Side-chain swaps in a minibinder against antibiotic biosynthesis monooxygenase

The target is antibiotic biosynthesis monooxygenase from Actinomycetes.

Target sequence: MTVIVTAEFTPKEGAYDQVVAALSPAIAEVHEEPGCLLYAIHESPTGQIMMIEKWESAELLDAHGAGDAVKRLNASLEGLLEKPVDVTRLVPIPAGTPHQGEL

Starting binder sequence: GNLNLSKKEKKELAKEVRKLAKRVKKVLNTKKSRKLARAARKYADALEKGEAPEETARILIKFAKYFKRLLAKQ

This is the structural model for those sequences.
């Protein structure tokens, strides 16, 4: 079962570009990992950066979370965030066709 | 993709991924490598049972590529 992740990054004042710069290299790298279907950052109207991820399974997402890419990302973000990253795991609620109702 | 693998090709893919997973787990011996090896084995079992065969085969091919890359860095 696929898993959707939202991760909300709240940069400290003046740190927005630094947070984007820290996140940007992970985009291509994480897509190489088995199970990664989407790993992409988005600007929020209120100044947060929202990462939206799609994973083939919770097990492959767990492997990602135990990996060096996440450790390096956390190290590069040290001191740049106003609060801890707000991470939520979501599962699809099937509706319409899979193309319509699932990311 | 659309993969049209024969029963024999599915068995060979599953066998290859299991072999790579075992080697990656042994050589790297990290929390990530252990989790990936466990996942790869589960997908190999699922392919042999015919569970979502196109999706399962696609994932196993990606496992094989990723594992080969990890081993090449050693």
């Amino acid at each position: 079962m696929t898993v959707i992740v939202t991760a909300e990054f709240t940069p400290k004042e003046g740190a927005y570009d630094q947070v984007v710069a820290a996140l940007s290299p992970a985009i291509a790298e994480v897509h190489e990992e088995p199970g990664c279907l989407l790993y992409a950052i988005h600007e929020s109207p209120t100044g947060q950066i929202m990462m939206i991820e799609k994973w083939e399974s919770a097990e492959l997402l767990d492997a990602h979370g135990a990996g060096d890419a996440v450790k390096r990302l956390n190290a590069s973000l040290e001191g740049l965030l106003e609060k801890p990253v707000d991470v939520t795991r979501l599962v699809p609620i099937p509706a319409g066709t899979p193309h319509q109702g699932e990311l | 993709g659309n993969l049209n693998l024969s029963k024999k090709e599915k068995k060979e893919l599953a066998k290859e991924v299991r072999k790579l997973a075992k080697r990656v787990k042994k050589v790297l011996n990290t929390k990530k490598s252990r989790k990936l090896a466990r996942a790869a084995r589960k997908y190999a079992d699922a392919l042999e049972k015919g569970e979502a065969p196109e999706e399962t085969a696609r994932i196993l091919i990606k496992f094989a590529k990723y594992f080969k890359r990890l081993l090449a860095k050693q």

Every structure here, like every gain, loss or lack of change, is a computed estimate rather than a measurement.

1. Problem: The starting binder is the current lead. Its Lys62 hydrogen-bonds to the backbone of target His31, Glu33 and Cys36 and touches Pro34, while its Phe63 rests against target Pro34 and Leu60. What do Lys62Arg and Phe63Tyr do together? Solution: Predicted affinity is lower. The variant cannot be placed reliably, and neither swap can be blamed alone.

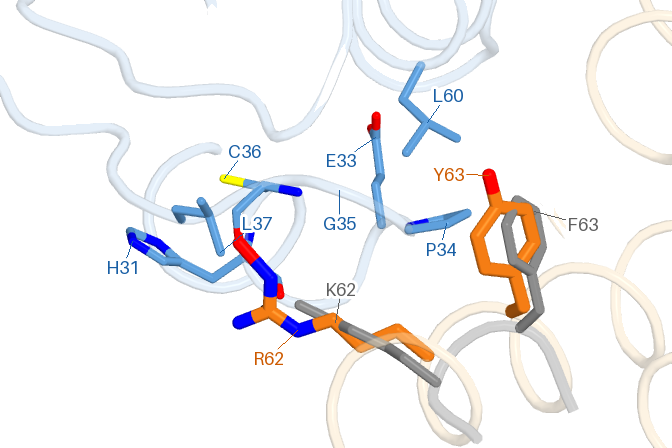
Lys62Arg and Phe63Tyr are shown near target His31, Glu33, Pro34, Cys36 and Leu60, with old side chains gray, new ones orange and target residues blue. These views use one predicted model apiece and draw its polar contacts as dashes; the text goes by what most predictions agree on, which may be fewer bonds.

2. Problem: Binder Lys35 lies against target Ala63 and Ala66. How does reversing its charge with Lys35Glu fare? Solution: The calculation disfavors it. Its contacts are uncertain, but a carboxylate may be repelled by nearby target Glu59 and Asp62.

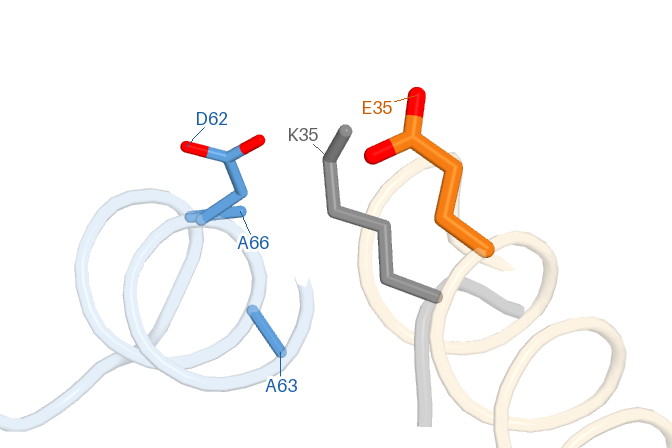
Lys35Glu is overlaid on the earlier pose beside target Asp62, Ala63 and Ala66.

3. Problem: Binder Leu36 touches target Ala63, and binder Lys62 bonds to the target backbone. What follows from Leu36Ile with Lys62Glu? Solution: The pair is predicted to impair binding. No dependable arrangement emerges. Glutamate cannot donate lysine's hydrogen bonds, though either swap could be responsible.

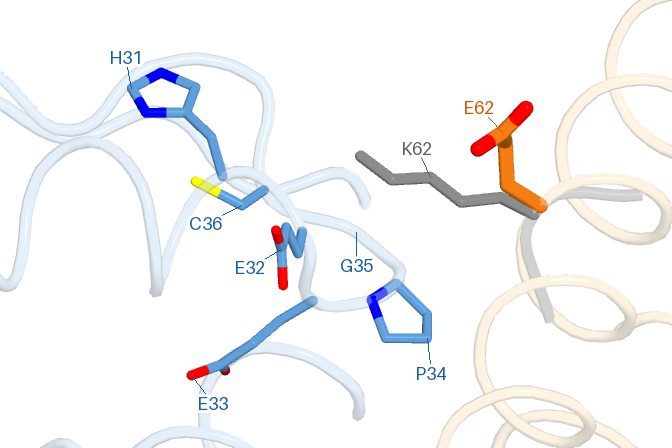
Lys62Glu is overlaid on the earlier pose beside target His31 through Cys36.

4. Problem: Ile59, in the binder's third helix, leans on target Glu56. What is the effect of Ile59Asn? Solution: Predicted affinity is lower. The shorter asparagine may reach the target less well, but the model is too uncertain to confirm this.

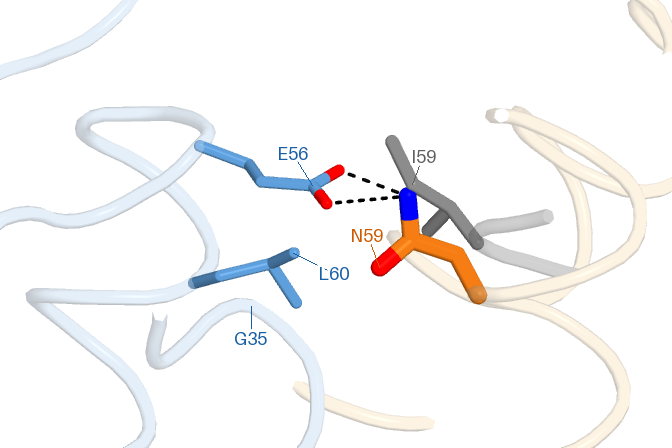
Ile59Asn is shown with target Gly35, Glu56 and Leu60.

5. Problem: Lys32, in the binder's second helix, forms a salt bridge with target Glu33 and touches Gly67. How does Lys32Ile compare? Solution: It is disfavored by the calculation. Its placement is unresolved, though a hydrophobic side chain plausibly suits this partly polar site poorly.

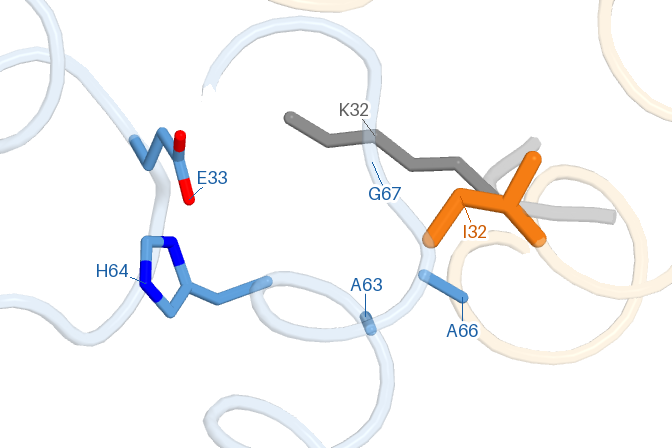
Lys32Ile appears with target Glu33, Ala63 and Gly67.

6. Problem: Binder Tyr43 hydrogen-bonds to target Ser57 and lies against Leu60. What does Tyr43Gln do? Solution: The swap is predicted to impair binding. No new contacts can be trusted, but losing the ring beside target Leu60 may be the cost.

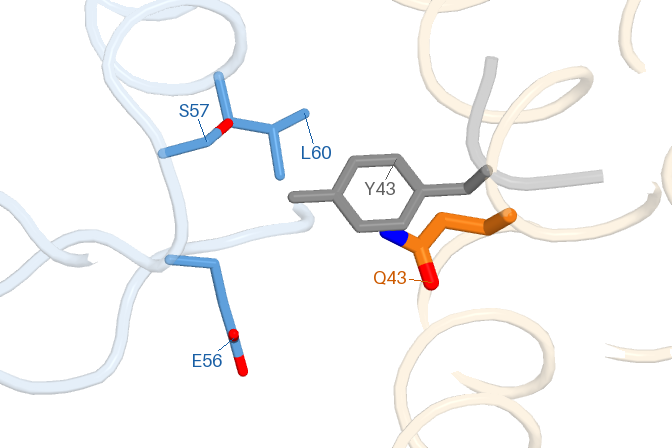
Tyr43Gln is shown with target Glu56, Ser57 and Leu60.

7. Problem: Binder Leu36 meets target Ala63, and binder Lys62 holds the backbone around target Pro34. What happens with Leu36Gln plus Lys62Val? Solution: Predicted affinity is lower. The binding geometry is unclear. Valine has no side-chain hydrogen-bond donor, but its effect cannot be separated from glutamine's.

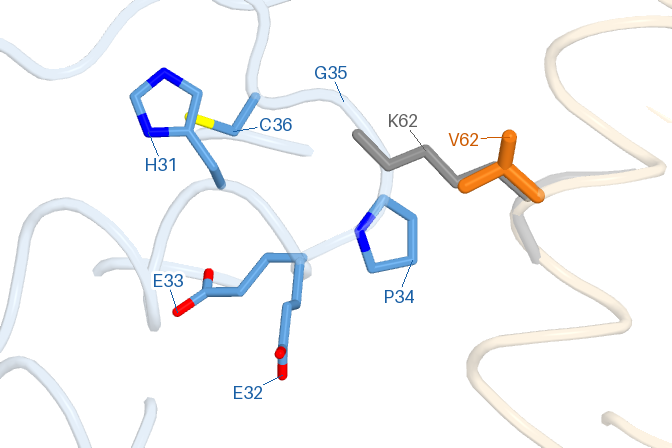
Lys62Val is overlaid on the earlier pose beside target His31 through Cys36.

8. Problem: Tyr43Glu puts an acid in place of the binder residue that contacts target Ser57 and Leu60. How does it fare? Solution: The calculation disfavors it. Without a reliable structure, loss of the ring and repulsion from target Glu56 are only possible explanations.

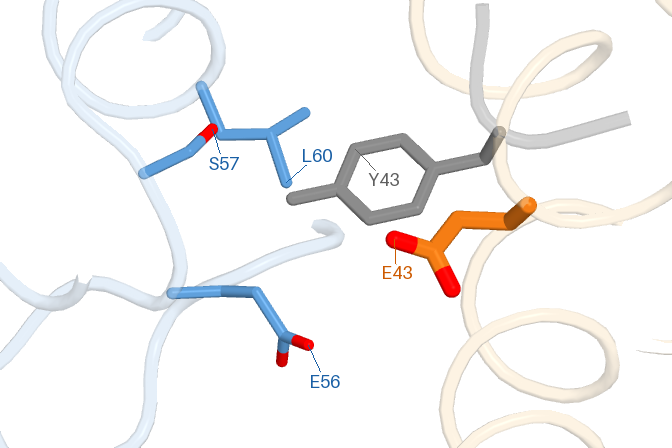
Tyr43Glu appears with target Glu56, Ser57 and Leu60.

9. Problem: Lys35His replaces the flexible binder side chain lying on target Ala63 and Ala66. What results? Solution: It is predicted to impair binding, so the starting binder remains the current lead. The new contacts are undetermined, but a short polar ring may substitute poorly for lysine's hydrocarbon stem.

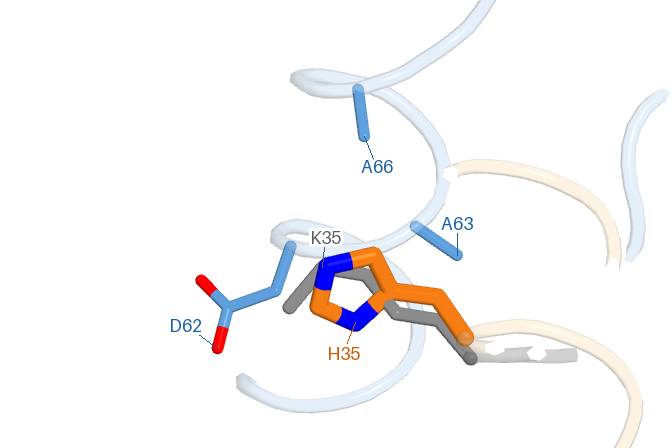
Lys35His is shown with target Asp62, Ala63 and Ala66.

10. Problem: Binder Lys32 pairs with target Glu33 and touches Gly67. What does the uncharged amide of Lys32Gln do? Solution: Predicted affinity is much higher, and this variant becomes the current lead. Glutamine hydrogen-bonds to the backbone of target Ala63 and sits against Ala66 and Gly67. Binder Lys35 gains contact with target Asp62, while binder Tyr43 loses its bond to target Ser57. A shorter polar side chain seems to fit these small target residues well enough to outweigh the lost salt bridge.

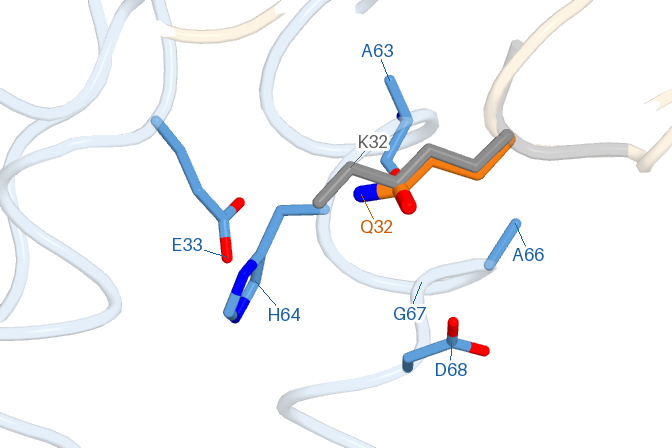
Lys32Gln appears with target Glu33, Ala63, Ala66 and Gly67.

11. Problem: Binder Lys35 now touches target Asp62, Ala63 and Ala66. How does Lys35Ile compare? Solution: It is predicted to improve binding and joins Gln32 in the current lead. Isoleucine lies against target Glu59, Asp62 and Ala63. Despite the surrounding acids, nonpolar packing on this helix apparently matters more than positive charge.

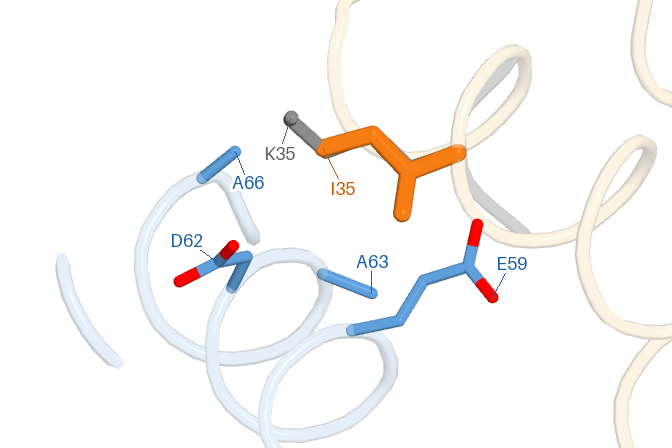
Lys35Ile is shown with target Glu59, Asp62, Ala63 and Ala66.

12. Problem: Binder Lys31 touches target Ala66, and binder Lys42 forms a salt bridge with target Glu59. What do Lys31Glu and Lys42Leu do together? Solution: The pair is disfavored by the calculation. Binder Glu31 still meets target Ala66, but binder Leu42 makes no lasting contact, and binder Ala39 no longer touches target Glu59. The lost bridge and the reduced positive charge may both contribute.

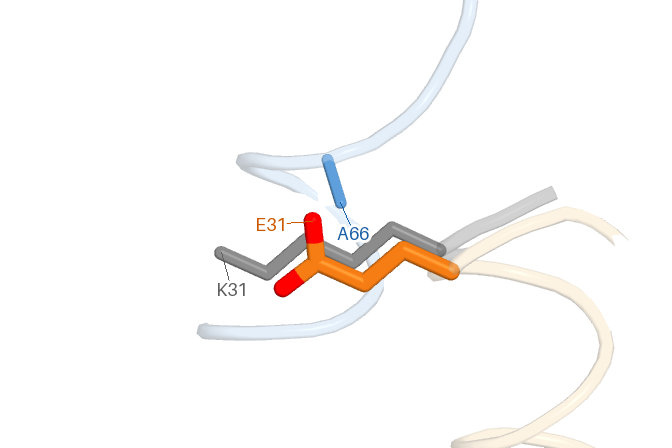
Lys31Glu appears beside target Ala66.

13. Problem: In the current lead, Gln32 rests on target Ala63, Ala66 and Gly67. What is the effect of Gln32Glu? Solution: Predicted affinity is about the same, and glutamine stays. The new glutamate keeps the contacts with target Ala66 and Gly67, though not Ala63. Size and polarity seem to count for more here than charge.

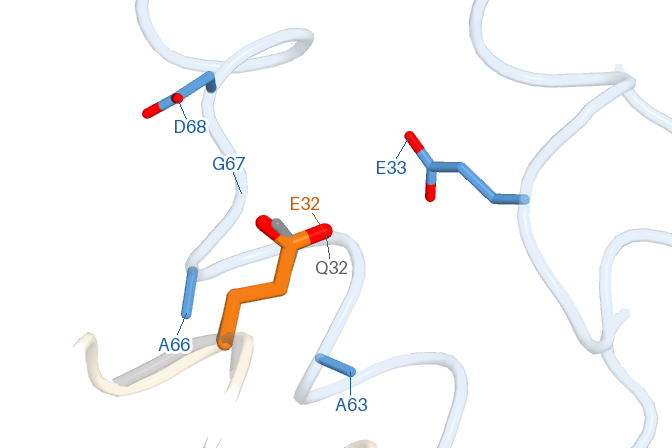
Gln32Glu is shown with target Ala63, Ala66 and Gly67.

14. Problem: Binder Lys62 bonds to the backbone of target His31, Glu33 and Cys36 and lies along Glu32, Glu33 and Pro34. How does Lys62Phe fare? Solution: Predicted affinity is far lower. Phenylalanine touches only target Glu32, and the hydrogen bonds vanish. This single swap suggests that the target loop depends on lysine's ammonium group to engage its backbone carbonyls.

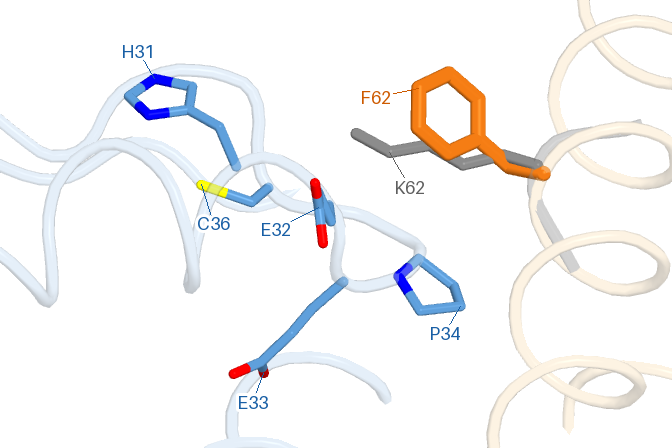
Lys62Phe appears with target His31, Glu32, Glu33, Pro34 and Cys36.

15. Problem: Binder Ile35 covers target Glu59, Asp62 and Ala63. What does Ile35Met change? Solution: The calculation has no clear preference, so isoleucine is kept. Methionine contacts target Asp62 and Ala63, probably supplying a comparable nonpolar surface.

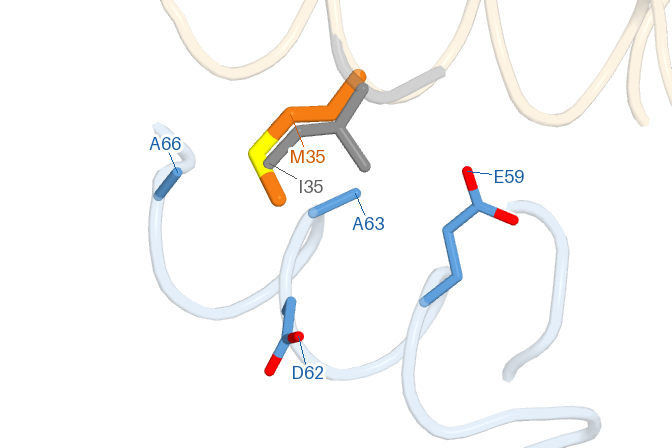
Ile35Met is shown with target Glu59, Asp62 and Ala63.

16. Problem: Gln32Phe puts an aromatic ring where the binder's glutamine meets target Ala63, Ala66 and Gly67. What follows? Solution: It is predicted to impair binding greatly. The ring touches the same residues, so contacts alone do not explain the drop. A bulky group unable to hydrogen-bond may sit poorly against the target backbone.

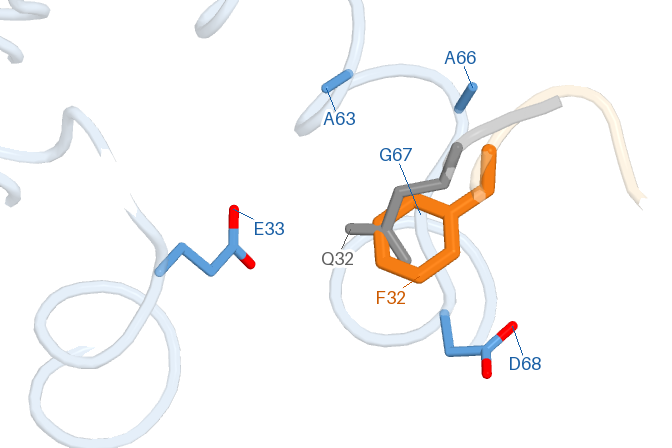
Gln32Phe appears with target Ala63, Ala66 and Gly67.

17. Problem: Ile35Ala shortens the binder side chain that spans target Glu59, Asp62 and Ala63. How does it compare? Solution: The calculation strongly disfavors it. Alanine reaches only target Ala63. Binder Lys62 also loses its packing against target Glu33 and Pro34 and its bond to Cys36, suggesting that bulk at binder position 35 steadies the wider interface.

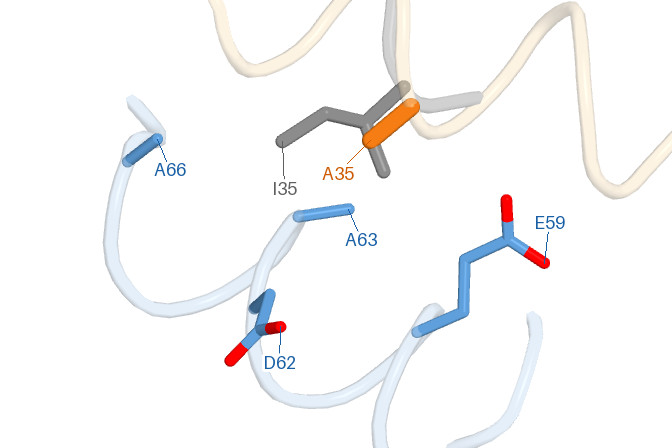
Ile35Ala is shown with target Glu59, Asp62 and Ala63.

18. Problem: Binder Ile59 touches target Glu56, and binder Tyr66 lies over target Glu32, Glu33 and Pro34. What do Ile59Lys and Tyr66Phe do together? Solution: The pair is favored by the calculation, and both swaps enter the current lead. Lysine keeps the contact with target Glu56 and adds a salt bridge, while phenylalanine stays on target Glu33 and Pro34. Binder Leu36 now reaches target Pro34, and binder Tyr43 hydrogen-bonds to target Glu56. The new charge pair plausibly helps, but this trial isolates neither swap.

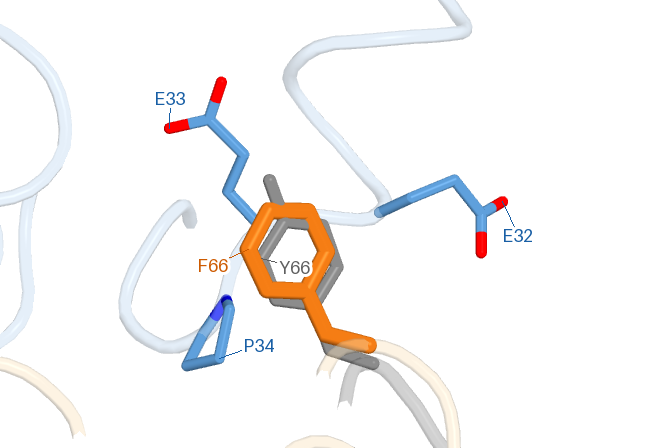
Tyr66Phe appears with target Glu32, Glu33 and Pro34.

The best design overall carries Lys32Gln, Lys35Ile, Ile59Lys and Tyr66Phe. Its predicted affinity is much higher than that of the starting binder, and its interface is modelled with confidence.

Final binder sequence: GNLNLSKKEKKELAKEVRKLAKRVKKVLNTKQSRILARAARKYADALEKGEAPEETARKLIKFAKFFKRLLAKQ

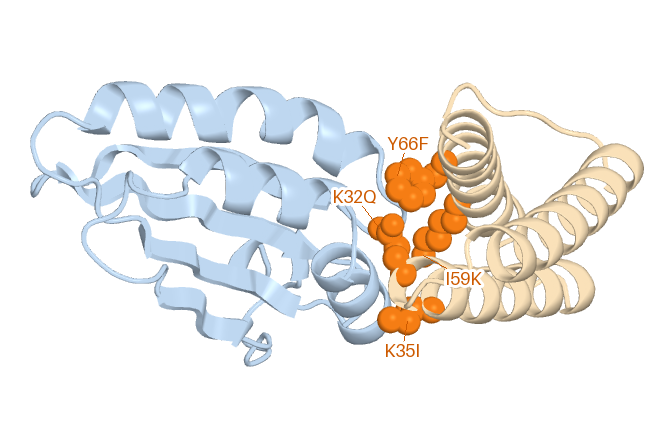
The final complex shows the target in pale blue and the binder in pale orange, with side chains that differ from the start as orange spheres.

The predictions favor a binder whose second helix fits closely against the target helix from Glu59 to Ala66. Binder position 32 does best with a medium-sized polar side chain, glutamine or glutamate, and position 35 with a substantial nonpolar one, isoleucine or methionine. On the binder's third helix, Lys62 donates hydrogen bonds to the backbone around target Pro34, and binder Leu36, Phe63 and Phe66 gather against that proline.

Basic residues complement the target's acids in the final model: binder Arg38 and Lys42 pair with target Glu59, binder Lys59 with target Glu56, and binder Arg69 with target Glu32. In the binder, the calculations argue against isoleucine or phenylalanine at position 32, against alanine, glutamate or histidine at 35, against glutamine or glutamate in place of Tyr43, against asparagine at 59, and against giving up Lys62.